# A nanobody against precorrin methylase

A helical tyrosine, flanked by small alanines and an aspartate, marked the binding site on precorrin methylase from Falsigemmobacter. The sequence used may be one domain of the enzyme. Nothing was measured in a lab: every structure was modelled, and every effect was judged from the computed interface.

Target sequence: MRVVLGLGLREHADLAGFYDLTARLSAPQDCAIAVPEFRRHLPLIAVLRGLGRQLTLIPRTTLSGVPTMSQSARSLAAYGTGSVAEACALIACPGGVILQPARRSFDNRLTGALAQAPFDAPIINERPHP

Starting nanobody: QVQLQESGGGLVQAGGSLRLSCAASGSISSIELMGWYRQAPGKQREFVAISHGGKTYYAGSVKGRFTISRDNAKNTVYLQMNSLEPEDTAVYYCNVVVQARNYWGQGTQVTVSA

Backbone model:
């Protein structure tokens, strides 16, 4: 089974918050990470790439209409999905289901969710930009 | 790889104190982060305290009552728990990050009676 960690990120999200999220979600080591493309310039993205993590950038236009377990009124209004983190994970994991619904880091600057699919299902893996 | 041994859990009355210890051993080059999480029956694992990059972070429910500290020479992290409340009852797990990998202890039970 393949697992994707989907992230929602706010300004000043950092590595301490990322490790907190992976701890709370029991994320598999070295699982693929899906992040919103409109957040690609946040400093944490460069840090995760420097640690060798595989990142997939999720275009904003693909978020609308993705069904999620978590339901945020703000996320629905802004992006057309109940959770950016869950939507990113599902988009990067076609045929997948939510394994862990969205949870927040201790500082509320990160939201994370896990999606899971069989190994024979494709995972969208776009090359991240610097 | 990295093995963690927790100790210091037990039964204590409300208002009491406990000190948890977690010693890391094995292939340890550099520990990026040491921390504590807890899980009560029927609940999700929750954050308690983290030591990372010379800074400490606490869950709001324990701030002012719990103190995390490290002894880097012994690769050991401590959690001093004061003014314990029944709501602190849980299995407490030690967590460390080495080379971007999470390692966990088996957990130690803390029970706070009214």

Numbering runs sequentially along each chain rather than following an antibody scheme. In the starting model, the nanobody's E32, L33 and V97 surrounded that tyrosine, the target's Y19. The nanobody's F47, I50 and Y57 met the target's loop residue F106, while framework Y37 hydrogen-bonded to the target's D20. Each variant was made from the incumbent, the best design so far, and compared with it.

## E32D and N102E

Together, E32D and N102E were predicted to destabilize the complex. E32 in CDR1 had hydrogen-bonded to the target's Y19, and N102 in CDR3 to its T22. Aspartate shortened one side chain and glutamate added charge to the other, but their effects could not be separated, and the variant had no reliable pose.

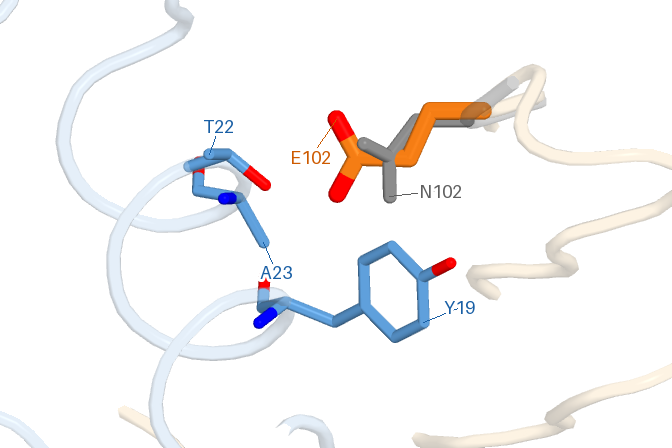
N102E overlaid on the earlier design's pose near Y19, T22 and A23, with the old side chain gray, the new one orange and target residues blue. Throughout, dashed lines are the polar contacts of just the one model drawn; only those that persist from model to model count as bonds in the text.

## V97F

Predicted affinity fell with V97F in CDR3. Valine had rested against the target's Y19, whereas the phenylalanine variant could not be placed with confidence. The ring may have been too bulky for that space.

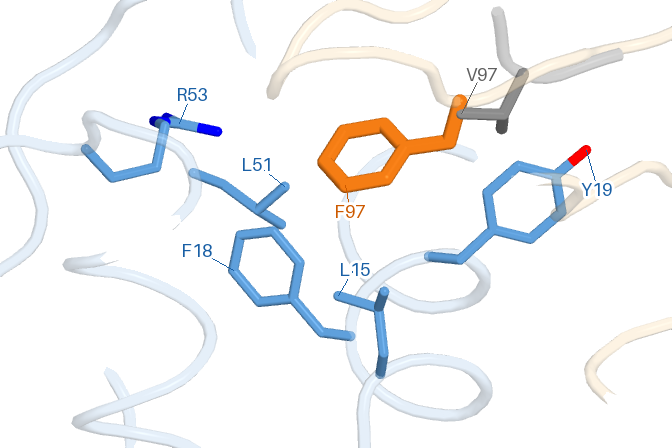
V97F beside the target's L15, F18, Y19, L51 and R53.

## E32M

E32M brought a predicted loss. Methionine kept roughly the reach of glutamate but lacked the carboxylate that had bonded to the target's Y19. Losing that group may have mattered here, though the binding geometry was too uncertain to tell.

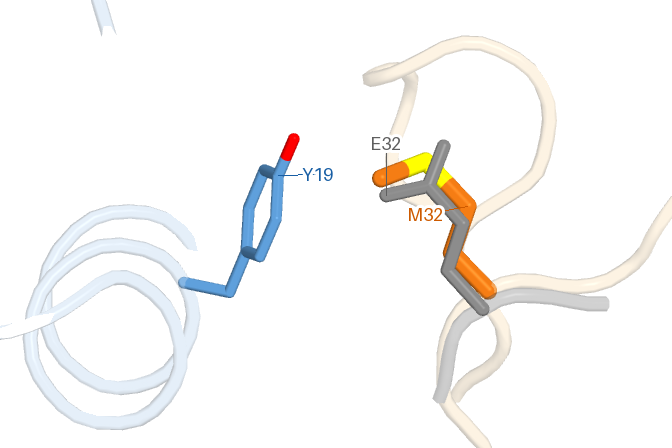
E32M next to the target's Y19.

## R101Y

With R101Y in CDR3, predicted affinity was lower. Arginine had lain against the target's Q29, in a polar loop that also holds D30. A rigid, neutral ring perhaps suited that loop less well, and no dependable pose emerged.

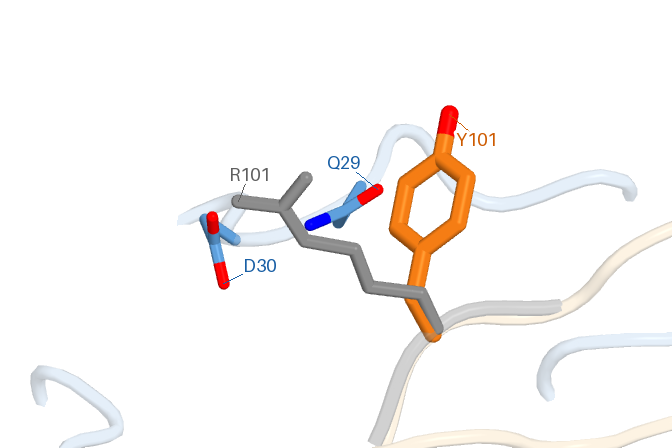
R101Y superimposed on the earlier design's pose, with the target's Q29 and D30.

## H52F

H52F in CDR2 produced a large predicted gain. Histidine had touched only the target's A16, while phenylalanine also reached L15 and Y19. The less polar ring probably made a better cover for this hydrophobic stretch of helix.

Elsewhere, the nanobody's F47 met the target's R24, and its R101 formed a salt bridge with the target's D30, although E32 lost its hydrogen bond. This variant became the incumbent.

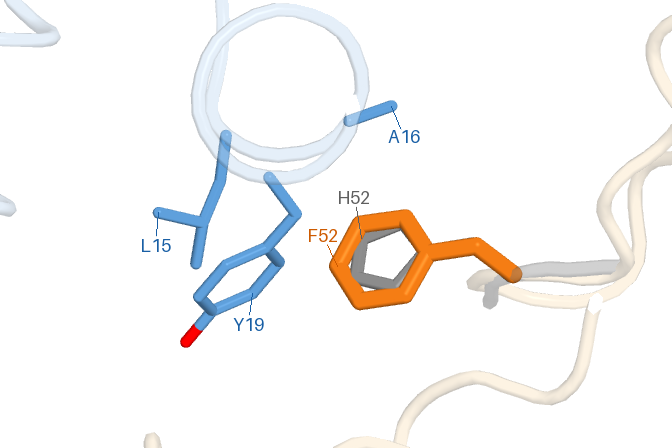
H52F with the target's L15, A16 and Y19.

## L33S

Predicted affinity dropped sharply with L33S in CDR1. Leucine had packed against the target's Y19, and small, polar serine probably left that ring poorly covered. The model found no convincing placement.

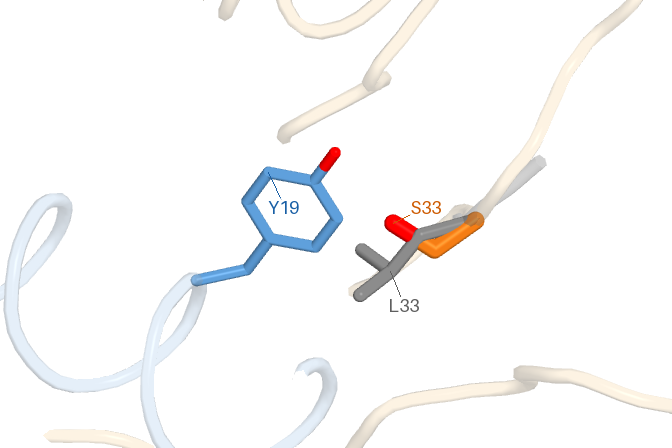
L33S laid onto the earlier design's pose beside the target's Y19.

## I50Y and V97T

The pair I50Y and V97T was predicted to destabilize the complex strongly. I50 in CDR2 had contacted the target's F106, and V97 its Y19. Added bulk at the former or a hydroxyl at the latter could have disturbed nonpolar packing, but the unresolved pose singled out neither.

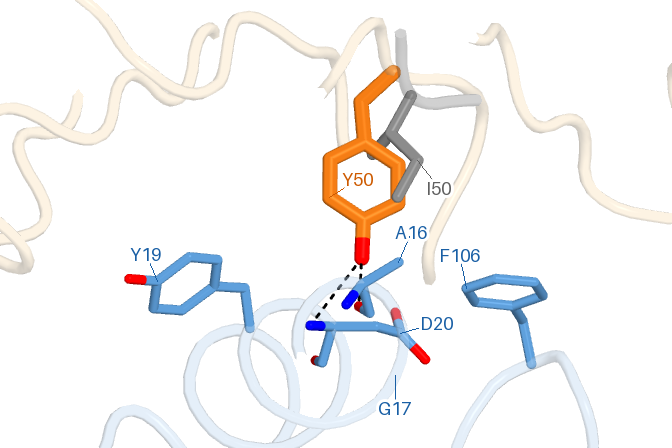
I50Y among the target's A16, G17, Y19, D20 and F106.

## L33Y and F52Y

Predicted affinity rose when L33Y and F52Y were combined. Y33 kept leucine's contact with the target's Y19, extended to A16 and hydrogen-bonded to the backbone of D20. Y52 stayed on the target's L15 and A16 but no longer touched Y19. The nanobody's E32 regained its bond to Y19, and framework R45 gained one to the target's S26.

Tyrosine can offer both a packing surface and a hydroxyl, which plausibly suited this helix, but the gain belonged to the pair. Both mutations were carried forward.

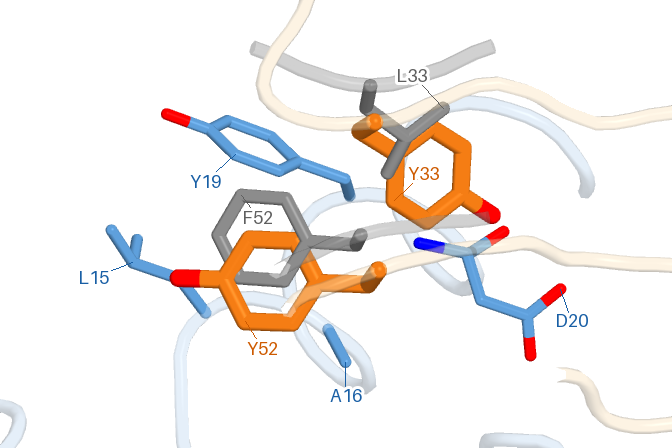
F52Y and L33Y with the target's L15, A16, Y19 and D20.

## R101L

R101L caused a large predicted loss. In the incumbent, arginine lay against the target's Q29 and formed a salt bridge with D30. Leucine could not pair with that aspartate, and its pose was unreliable. As with tyrosine earlier, removing the positive charge was a likely cause.

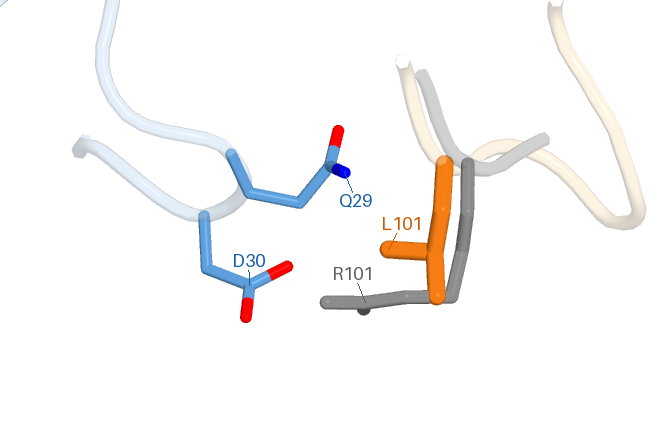
R101L overlaid on the earlier design's pose near the target's Q29 and D30.

## Y52F and A100Y

With Y52F and A100Y, predicted affinity was far lower. F52 retained the target's L15 and A16 and recovered Y19. In CDR3, Y100 touched the target's L51 as alanine had, and the nanobody's E46 gained a salt bridge with the target's R103. These contacts did not explain the loss, and neither mutation could be blamed alone.

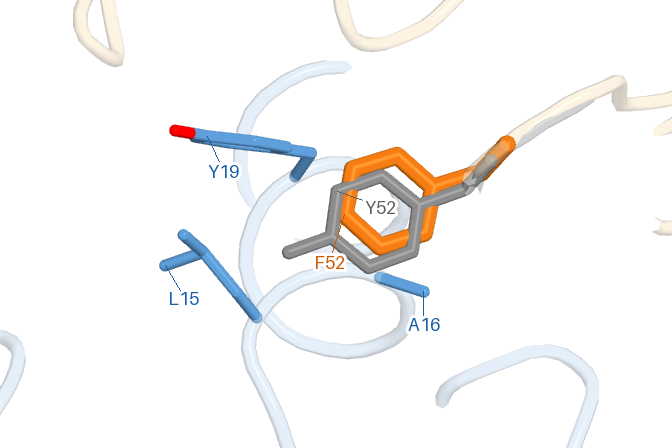
Y52F alongside the target's L15, A16 and Y19.

## Y33S

Y33S was predicted to weaken binding greatly. Tyrosine had covered the target's A16 and Y19 and bonded to the backbone of D20, while serine gave no trustworthy pose. Serine had now fared poorly against both leucine and tyrosine, suggesting that a hydroxyl was no substitute for a sizeable packing surface.

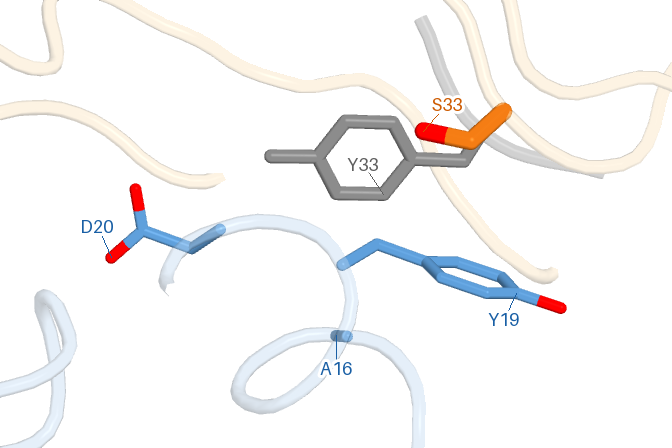
Y33S with the target's A16, Y19 and D20.

## Y52N

A steep predicted loss followed Y52N. Tyrosine had rested on the target's L15 and A16, but asparagine made no consistent contact, and the nanobody adopted a different pose. A short amide was probably a poor match for that nonpolar patch.

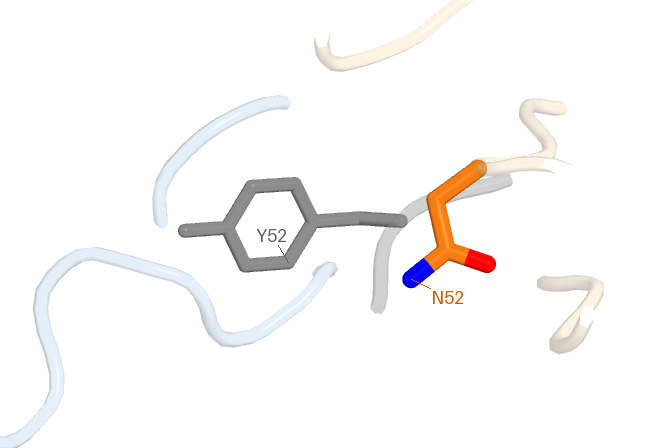
Y52N with the old binder superimposed on the new pose, and no target residue near enough to be drawn.

## A100V

Predicted affinity fell with A100V. Valine touched the target's L51 just as alanine had, while the nanobody's Y52 lost contact with the target's L15. The branched side chain may have nudged the nanobody out of position, which would also fit the earlier loss with the variant containing Y100.

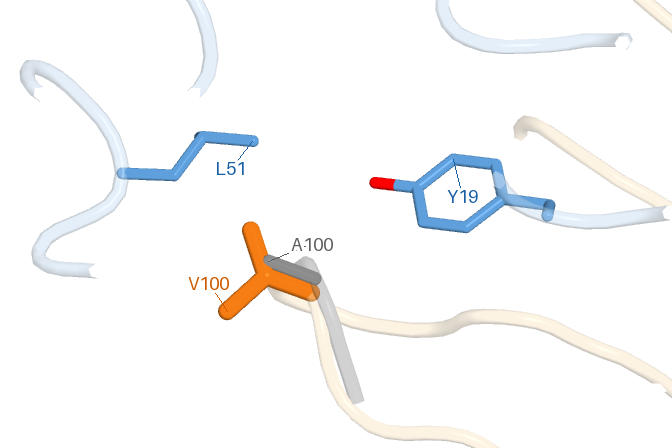
A100V near the target's Y19 and L51.

## Y57W

Y57W in CDR2 gave a much lower predicted affinity. Tryptophan met the target's F106 as tyrosine had, but the nanobody's E32 lost its bond to the target's Y19, and Y52 parted from L15. The larger ring may have shifted the interface without finding a new partner.

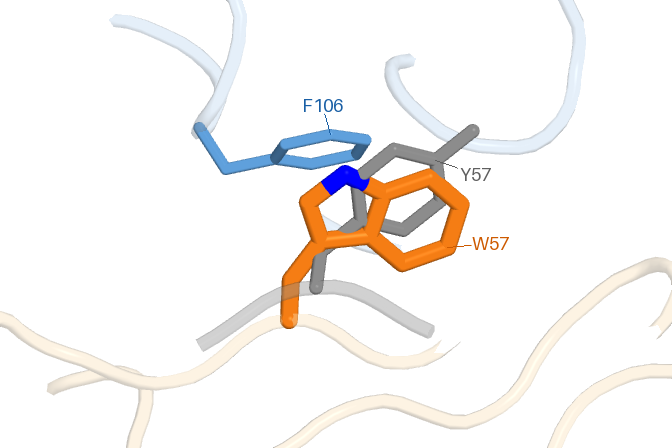
Y57W against the target's F106.

## N102H

N102H was predicted to stabilize the complex. In the incumbent, asparagine hydrogen-bonded to the target's Q29 through both side chain and backbone. Histidine kept the backbone bond, packed against the target's Y19 and A23, and hydrogen-bonded to T22 and the backbone of Y19.

Its flat, polar ring probably helped by tying CDR3 to both helix and loop. E32 again lost its bond to Y19, so that bond appeared dispensable. This variant replaced the incumbent.

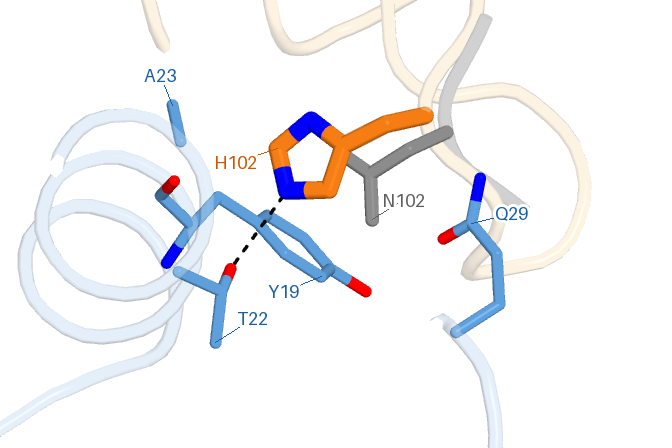
N102H with the target's Y19, T22, A23 and Q29.

## V97Q

Predicted affinity plunged with V97Q. Valine had packed on the target's Y19, and the longer, polar glutamine left the pose undetermined. Taken with the phenylalanine and threonine variants, this suggested a space suited to a compact, nonpolar residue, although threonine was never tested alone.

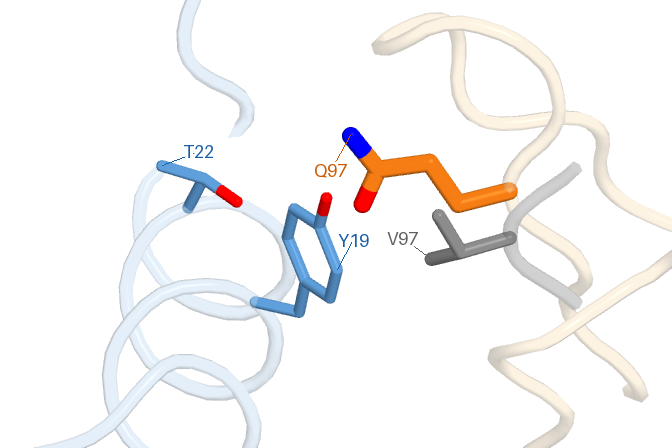
V97Q beside the target's Y19 and T22.

## The final design

The best design overall carried L33Y, H52Y (by way of phenylalanine) and N102H. Its interface was modelled with confidence, and its predicted affinity was far higher than that of the starting nanobody.

Final nanobody: QVQLQESGGGLVQAGGSLRLSCAASGSISSIEYMGWYRQAPGKQREFVAISYGGKTYYAGSVKGRFTISRDNAKNTVYLQMNSLEPEDTAVYYCNVVVQARHYWGQGTQVTVSA

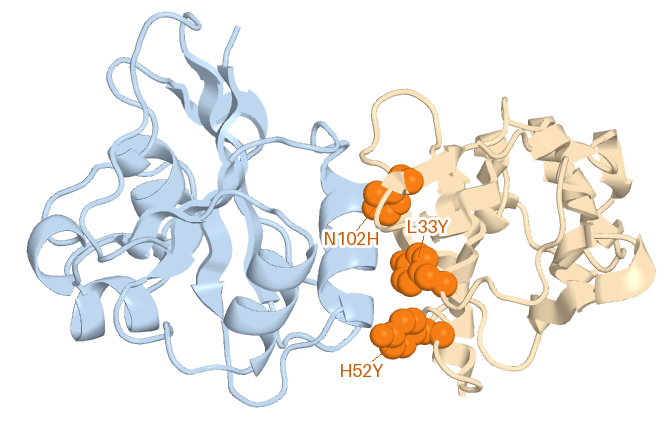
The whole final complex, with the target pale blue, the binder pale orange and side chains that differ from the start as orange spheres.

## What this target wanted from a binder

The predictions favored close packing along the target's helix from L15 to A23, centred on Y19. On the nanobody, that meant a substantial side chain at 33, tyrosine in the best design, and phenylalanine or tyrosine at 52 over A16. Compact valine suited 97, and histidine at 102 combined packing with hydrogen bonds.

Around the helix, the predictions favored arginine at 101 facing the target's D30, alanine at 100 against its L51, and tyrosine at 57 on its F106. The nanobody's I50 and framework residues Y37, Q44, R45, F47 and W104 completed the modelled interface, though none was varied alone.

The changes to avoid, by these predictions, were small polar residues at 33 or 52, tyrosine or leucine in place of R101, and extra bulk at 57, 97 or 100. Larger side chains accompanied predicted gains where they reached new parts of the helix, and predicted losses where they only repeated an existing contact.